# An antibody Fv against a Streptomyces peptidoglycan-binding domain

The starting design was an antibody Fv set against a peptidoglycan-binding domain-containing protein from Streptomyces. All structures and outcomes here were computed, and none was checked by experiment.

Target: TPTPTPPAADPDGPGTLREGATGPEVTELQERLLRIPDVYRDGSTSGRYDPALTAAVARFQLWYGIRGDETGVYGNDTRLALESRTAPVVD

Starting design: VH: QVQLQQWGAGLLKPSETLSLTCGVYGESVSGNHWSWVRQPPGKRLEWIGEINQYGHTIYHPSLKSRVTISLDMSKNQFSLNLTSVTAADTAVYFCARSRGTGIEGSGPWGQGTLVTVSS VL: DIQMTQSPSFVSASVGDRVTITCRASQGNAKFIAWYQQKPGKAPKLVIYAGSKLQSGVPSRFSGSGSGTEFTLTISSLQPEDFATYYCQHNGIYTSFGQGTKLEIK

Modelled complex:
Amino acid sequence: TPTPTPPAADPDGPGTLREGATGPEVTELQERLLRIPDVYRDGSTSGRYDPALTAAVARFQLWYGIRGDETGVYGNDTRLALESRTAPVVD
Amino acid sequence: QVQLQQWGAGLLKPSETLSLTCGVYGESVSGNHWSWVRQPPGKRLEWIGEINQYGHTIYHPSLKSRVTISLDMSKNQFSLNLTSVTAADTAVYFCARSRGTGIEGSGPWGQGTLVTVSS
Amino acid sequence: DIQMTQSPSFVSASVGDRVTITCRASQGNAKFIAWYQQKPGKAPKLVIYAGSKLQSGVPSRFSGSGSGTEFTLTISSLQPEDFATYYCQHNGIYTSFGQGTKLEIK
Repeated sequence: TPTPTPPAADPDGPGTLREGATGPEVTELQERLLRIPDVYRDGSTSGRYDPALTAAVARFQLWYGIRGDETGVYGNDTRLALESRTAPVVD
Repeated sequence: QVQLQQWGAGLLKPSETLSLTCGVYGESVSGNHWSWVRQPPGKRLEWIGEINQYGHTIYHPSLKSRVTISLDMSKNQFSLNLTSVTAADTAVYFCARSRGTGIEGSGPWGQGTLVTVSS
Repeated sequence: DIQMTQSPSFVSASVGDRVTITCRASQGNAKFIAWYQQKPGKAPKLVIYAGSKLQSGVPSRFSGSGSGTEFTLTISSLQPEDFATYYCQHNGIYTSFGQGTKLEIK
């Protein structure tokens, strides 16, 4: 049985975020990481994916055993783990 | 393959410190999270907290001020201390292995230790 | 943090019955629910993890499903050894368990 396989971009879904990204998706990531104990040292909700956020994402990946994404990059596996552990942020 | 065995005193007076140890056999304590869960008689399971190989701990907020979980890499053990106990801390205490991601559930579990705090 | 509410609290059923136990998350995206069986005086035993995956050694009459805020454990044909208390679990910031469902013989 064939399945339709090409992934379509989801404008609010699983886009990868990395250093240099800006916008409300980065703010949401920052807000979720601030709720995880000790992961986002000196954390902010700036909406900018800066080196501090890169380090925080890498720490989350290390401490929570996420191996499917590039270190410091908020990919699908990291997003799934973070979103499953944190309630949606208020918008 | 992996087995957890737990030990420690099961009868305490109010204000004493509960101290339990869980030995891990067949696997290193590295690479996993290690947790304590308790169950008061006839009540639901209550998660107490966990520790990972980097010494990072997360405790349930209702117990955070009284609980310490520690990891001893040289003995392949982890432990629970809960200070200033009251009758409300009477429960069966279990140690358990968890995966860091939280996706795979908890297990194996220790055999359980009933801790009774006298009135 | 996400809280788990189980229903029903109590099920009376006969051998051979199909039983469904529901666990509801307080907010969406609780994707990785685990289910445990616990018999009196024993540690919980993992039955289902990651929402729907059957733990090794667990009979195939057990299944898990659900998404969003509602998750179920189903036992398709109840056996005498299945009478126990069942708990769901979610790992949020803190781990939370449902309050349990006691399954008793009718």

Numbering runs sequentially along each chain rather than by an antibody scheme. Antibody residues are marked heavy or light; unmarked residues are the target's.

Heavy His33, Tyr54 and His56 gathered around the target's helical Leu62, Trp63 and Tyr64, with heavy His56 and Ile58 reaching Pro37 in a nearby loop. The backbones of heavy Gly100 and Thr101 hydrogen-bonded to Arg85 and Tyr64, respectively. Light Phe32 lay against Leu80 and Ser84, while light His90, Gly92 and Ile93 bonded to Ser84 or Arg85. Each step was compared with the working design, the best one up to that point.

## CDR-H3 and the light-chain loops

Step 1 combined heavy Gly100Trp with light Gln27Leu and came out behind in the prediction. The leucine extended its contact from Ala87 to Pro88 and Val89, but the tryptophan lost glycine's backbone hydrogen bond to Arg85 and only grazed the target.

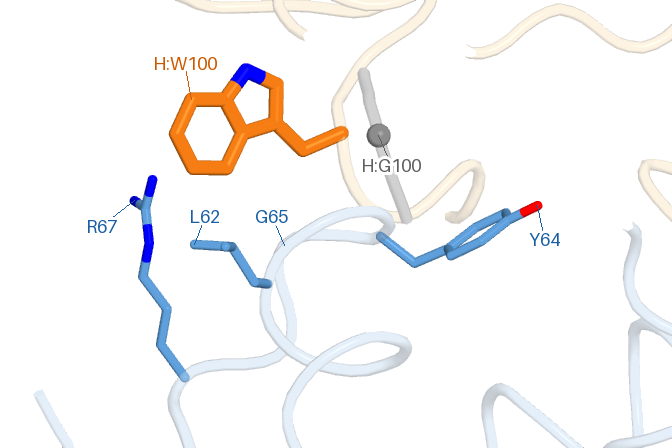
Heavy Gly100Trp near target Leu62, Tyr64, Gly65 and Arg67, with the old side chain gray, the new one orange and target residues blue. In every panel, a dashed line is a polar contact in that particular model; the text goes by what most predictions agree on, which may be fewer bonds.

In step 2, heavy Gly100Trp, heavy Thr101Ile and light Ile93Val gave a poorer predicted binder. Both heavy positions exchanged backbone hydrogen bonds for packing, the tryptophan on Gly65 and Arg67, the isoleucine on Tyr64, Ile66 and Arg85. The shorter valine kept Pro37 and its bond to Arg85 but no longer reached Arg35 or Thr86.

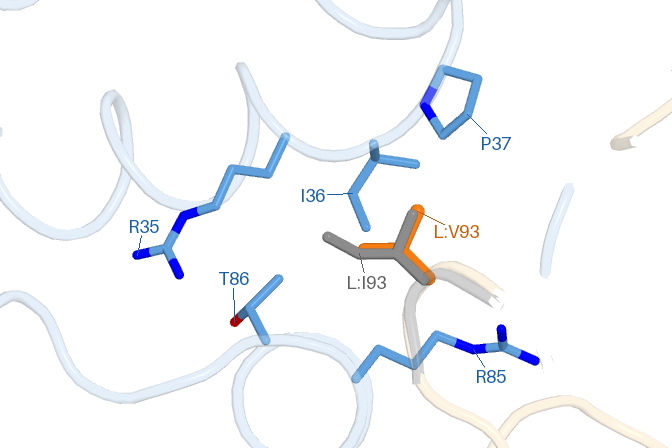
Light Ile93Val with target Arg35, Ile36, Pro37, Arg85 and Thr86.

Light Lys31Met, in step 3, was predicted to diminish binding. Methionine settled on Leu80, which lysine had only brushed, and light Phe32 gained Ala81. However, light Gly92 lost its backbone bond to Arg85, which may have outweighed the added hydrophobic contact.

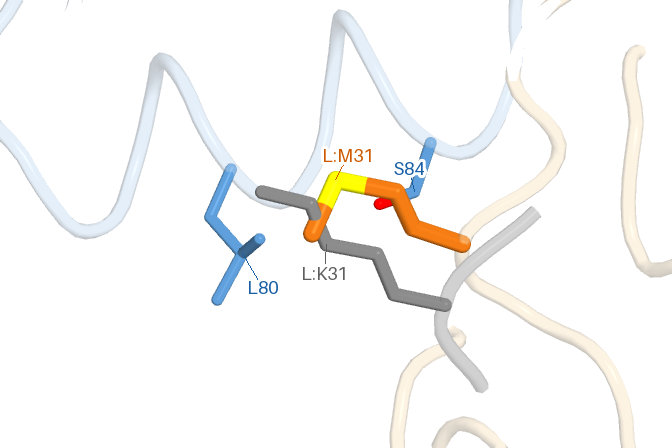
Light Lys31Met with target Leu80 and Ser84.

Step 4 brought together heavy His56Ile, Gly100Val and Thr101Asp, and the predicted effect was strongly negative. All three original residues had hydrogen-bonded to the target. The variant could not be placed reliably, so its contacts offered no explanation.

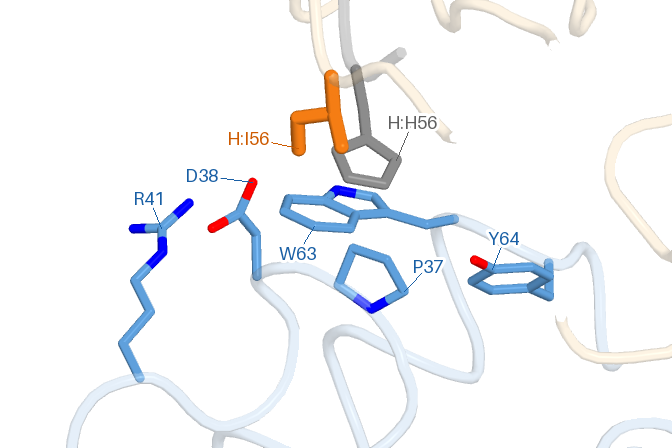
Heavy His56Ile with target Pro37, Asp38, Arg41, Trp63 and Tyr64.

With light Asn29Asp and Ile93Arg, step 5 fell far behind in the prediction. Again no dependable pose emerged. The asparagine had been peripheral, whereas the isoleucine had packed on Arg35, Pro37 and Thr86. A positive charge between Arg35 and Arg85 was a plausible, though unisolated, cause.

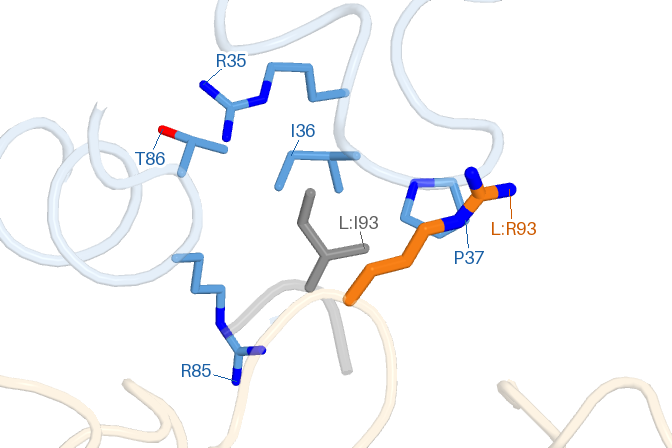
Light Ile93Arg with target Arg35, Ile36, Pro37, Arg85 and Thr86.

Step 6 paired heavy Gly100Trp with light Asn29Ile and was a poorer predicted binder. The tryptophan lay on Tyr64 and Ile66, and the isoleucine hardly met the target. Heavy Glu50 gained a salt bridge to Arg85 and heavy Gly102 a bond to Ser84, but heavy positions 100 and 101 and light His90 lost their hydrogen bonds.

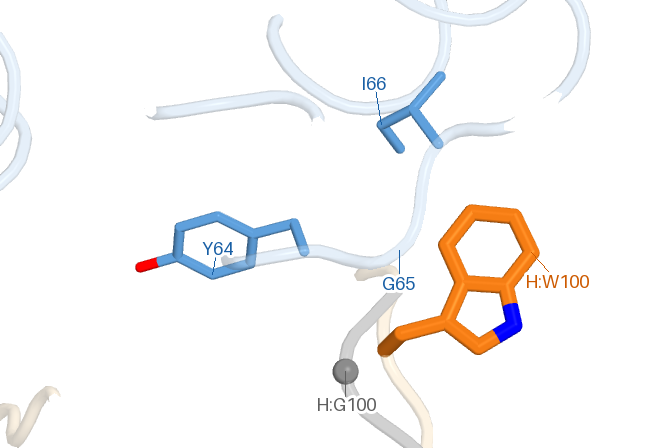
Heavy Gly100Trp with target Tyr64, Gly65 and Ile66.

Step 7 made heavy Gly100Trp alone, with a negative predicted effect. The ring rested on Gly65, while the backbone bonds from this position, heavy Thr101 and light Gly92 disappeared. Tryptophan's contacts differed in every variant carrying it, suggesting that so large a ring had no settled place here.

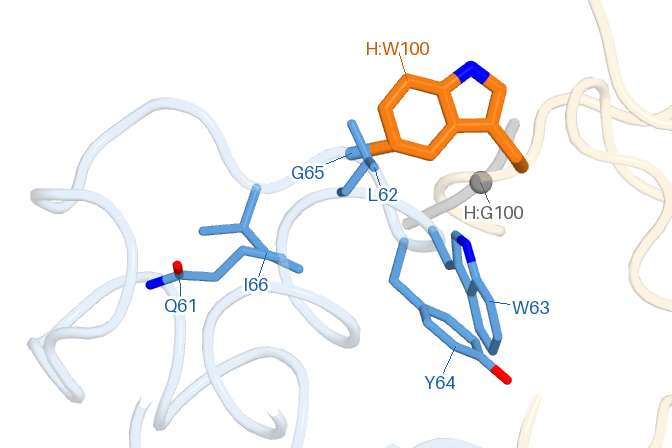
Heavy Gly100Trp beside the target stretch from Gln61 to Ile66.

Light Ile93Leu, in step 8, came out behind in the prediction. The backbone bond to Arg85 survived, but packing on Arg35, Pro37 and Thr86 did not. Since leucine and isoleucine are the same size, the position of the branch probably mattered.

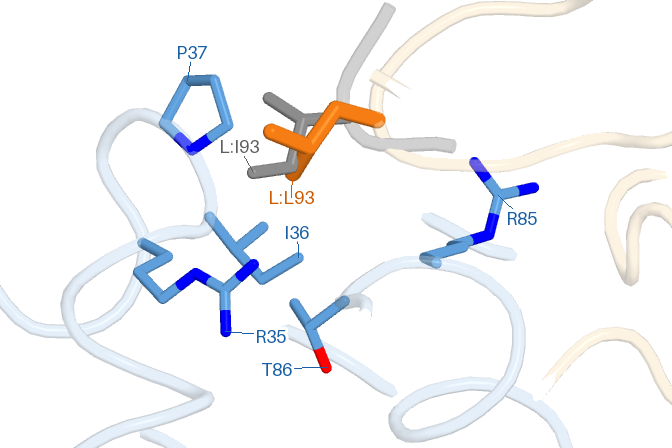
Light Ile93Leu with target Arg35, Ile36, Pro37, Arg85 and Thr86.

## CDR-H2 and its neighbors

Step 9 introduced heavy Tyr54Asp, light Gly28Leu and light Gly92Ala, giving a much poorer predicted binder. Its pose was too uncertain to interpret. The tyrosine had covered Leu62 and Trp63, a hydrophobic surface unlikely to suit aspartate. Light Gly92 had bonded to Arg85, and light Gly28 had made no lasting contact.

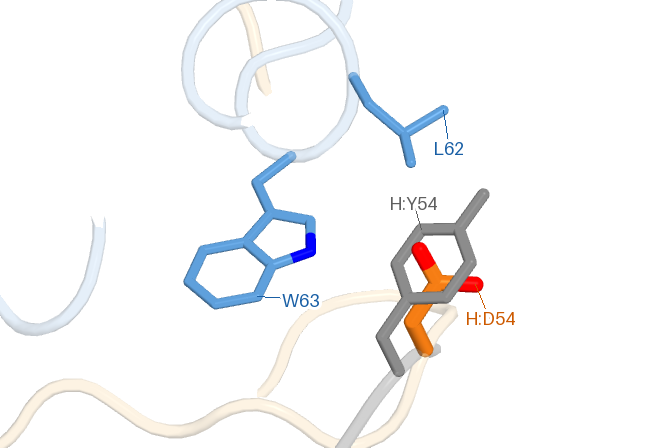
Heavy Tyr54Asp with target Leu62 and Trp63, the variant overlaid on the earlier design's pose.

For heavy Asn52Ser, in step 10, the predicted effect was negative. Both residues merely skimmed Trp63, so the contacts did not explain the difference.

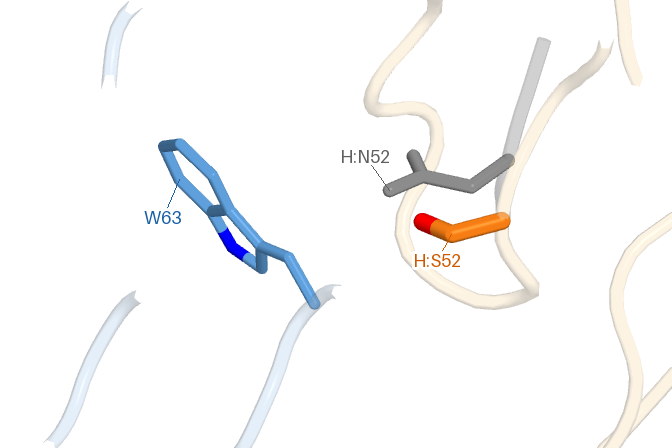
Heavy Asn52Ser with target Trp63.

Step 11 joined heavy His56Ile and Thr101Asp and was predicted to diminish binding. Aspartate preserved the backbone bond to Tyr64. Isoleucine kept Trp63 but lost Asp38 and, having no polar side-chain atoms, the bond to Pro37's backbone. The pose shifted, drawing heavy Tyr54 off Trp63 and light Gln27 off Ala87.

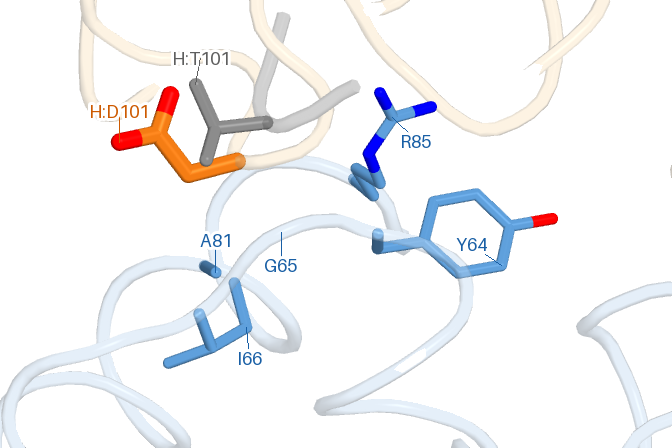
Heavy Thr101Asp with target Tyr64, Gly65, Ile66, Ala81 and Arg85.

Heavy Ile58Val, in step 12, came out ahead in the prediction and entered the working design. The smaller side chain still packed on Pro37, while light Ile93 lost Thr86. Nothing in these contacts clearly accounted for the gain.

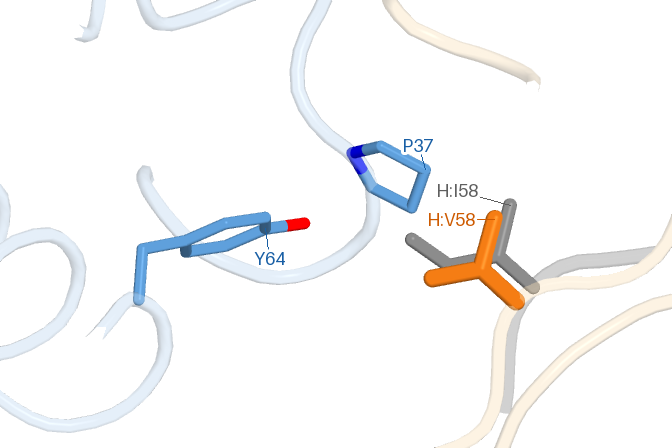
Heavy Ile58Val with target Pro37 and Tyr64.

Step 13, heavy Asn52Tyr, yielded a poorer predicted binder. Tyrosine packed on Tyr64 and hydrogen-bonded to Arg85, and heavy His56 gained contacts with Pro37 and Tyr64. The likely cost lay elsewhere: heavy Gly100 and Thr101 lost their backbone bonds to Arg85 and Tyr64, and heavy Tyr54 left Trp63.

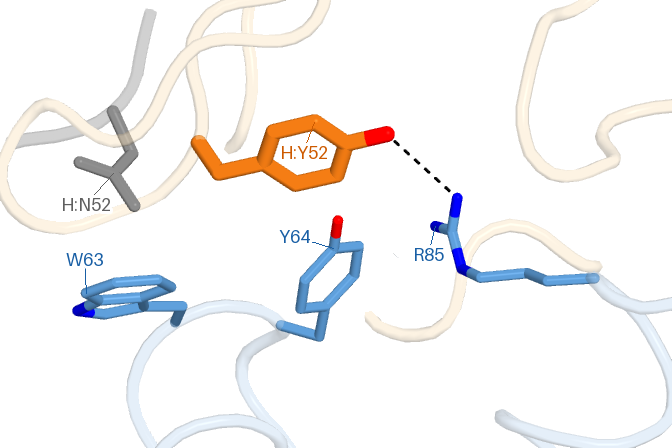
Heavy Asn52Tyr with target Trp63, Tyr64 and Arg85.

In step 14, heavy Tyr54Gly with light Asn91Lys and Ile93Leu came out behind in the prediction. Glycine gave up the cover over Leu62 and Trp63, although heavy Asn52 moved against Trp63. Lysine stayed as marginal as the asparagine, and leucine traded Pro37 for Ile36 while retaining Arg35 and the bond to Arg85.

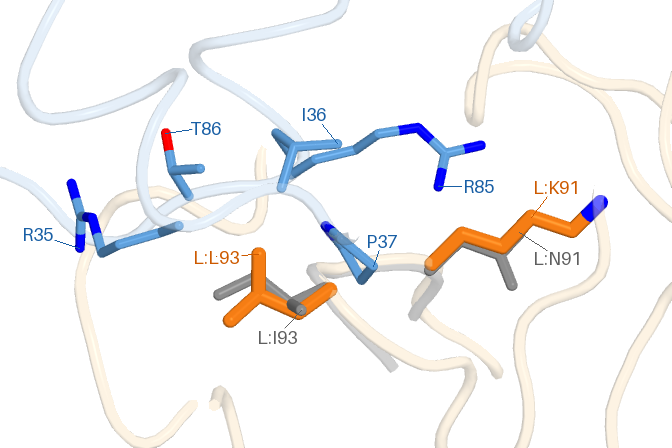
Light Ile93Leu and Asn91Lys with target Arg35, Ile36, Pro37, Arg85 and Thr86.

## The surface around target Ser84

Step 15 combined heavy Asn52Tyr, heavy Gly100Leu and light Gly92Tyr and was predicted to boost binding, so all three were carried forward. Light Tyr92 replaced a backbone bond with broad packing from Ser84 to Ala87. Heavy Tyr52 lay on Tyr64, while the leucine lost glycine's bond and only grazed Tyr64 and Arg85.

The surrounding hydrogen bonds were rearranged: heavy Gln53 took over from heavy His33 at Trp63's backbone, and heavy His56 bonded to Tyr64 as heavy Thr101 let go. Because heavy Asn52Tyr had fallen behind alone, the gain presumably depended on its partners, though neither was isolated.

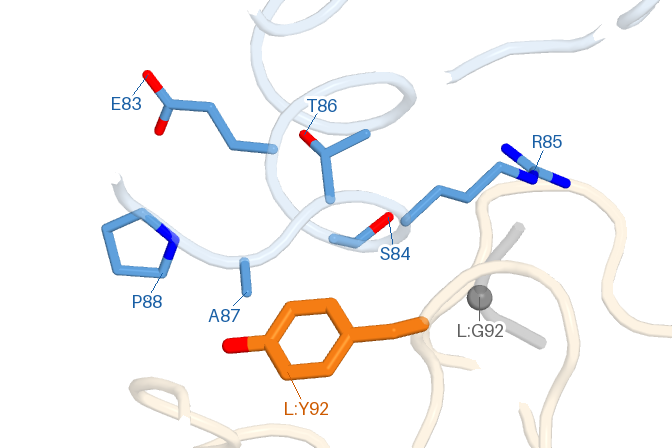
Light Gly92Tyr along the target stretch from Glu83 to Pro88.

Step 16, heavy Thr101Arg with Ile103Trp, had a positive predicted effect and became the working design. Threonine had by then been bonding to Ser84 through its backbone, whereas arginine made no lasting contact. Tryptophan packed on Leu80 and Ser84, which isoleucine had scarcely reached. That added coverage was the likelier cause, but the substitutions were not separated.

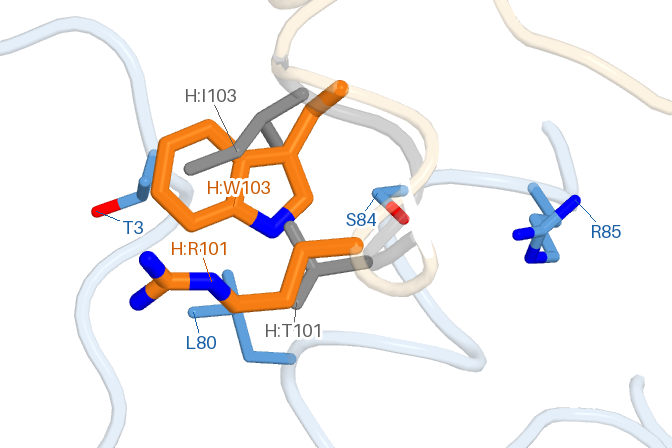
Heavy Ile103Trp and Thr101Arg with target Thr3, Leu80, Ser84 and Arg85.

## The interface as a whole

The design from step 16 was the best overall, a far better predicted binder than the start, with a confidently modelled interface. It carried heavy Asn52Tyr, Ile58Val, Gly100Leu, Thr101Arg and Ile103Trp, plus light Gly92Tyr.

Final design: VH: QVQLQQWGAGLLKPSETLSLTCGVYGESVSGNHWSWVRQPPGKRLEWIGEIYQYGHTVYHPSLKSRVTISLDMSKNQFSLNLTSVTAADTAVYFCARSRLRGWEGSGPWGQGTLVTVSS VL: DIQMTQSPSFVSASVGDRVTITCRASQGNAKFIAWYQQKPGKAPKLVIYAGSKLQSGVPSRFSGSGSGTEFTLTISSLQPEDFATYYCQHNYIYTSFGQGTKLEIK

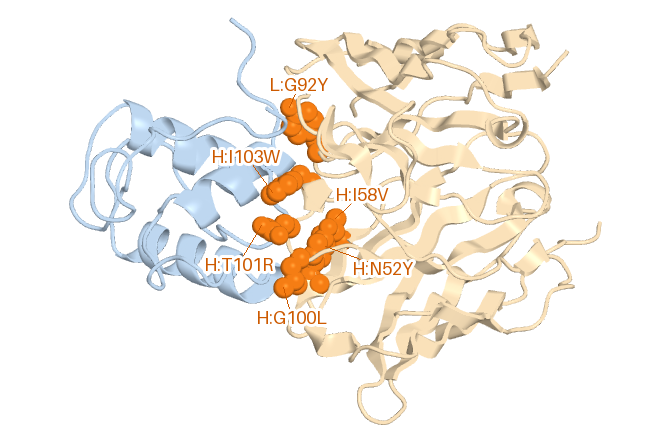
The final complex, with the target pale blue, the antibody pale orange and side chains that differ from the start as orange spheres.

The predictions favored aromatic cover on both helical patches. Heavy His33, Tyr52, Tyr54 and His56 surrounded Leu62 to Tyr64, with histidine at heavy 56 also supplying a hydrogen bond. Heavy Trp103 and light Phe32 covered Leu80 and Ser84, and light Tyr92 continued to Ala87. Heavy Tyr52 was favored only in combination.

Near Pro37, they favored compact, beta-branched side chains: valine at heavy 58 and isoleucine at light 93. Backbone hydrogen bonds to Arg85 came from light Ile93 and heavy Leu100, which showed that bond in the final model.

They argued against tryptophan at heavy 100, leucine at light 93, methionine at light 31 and serine at heavy 52. With less certainty, since these changes came in groups, they also disfavored removing the rings at heavy 54 and 56, or placing valine or arginine at light 93. Extra packing often failed to pay for lost backbone bonds, so the combinations they favored were best understood across the whole interface.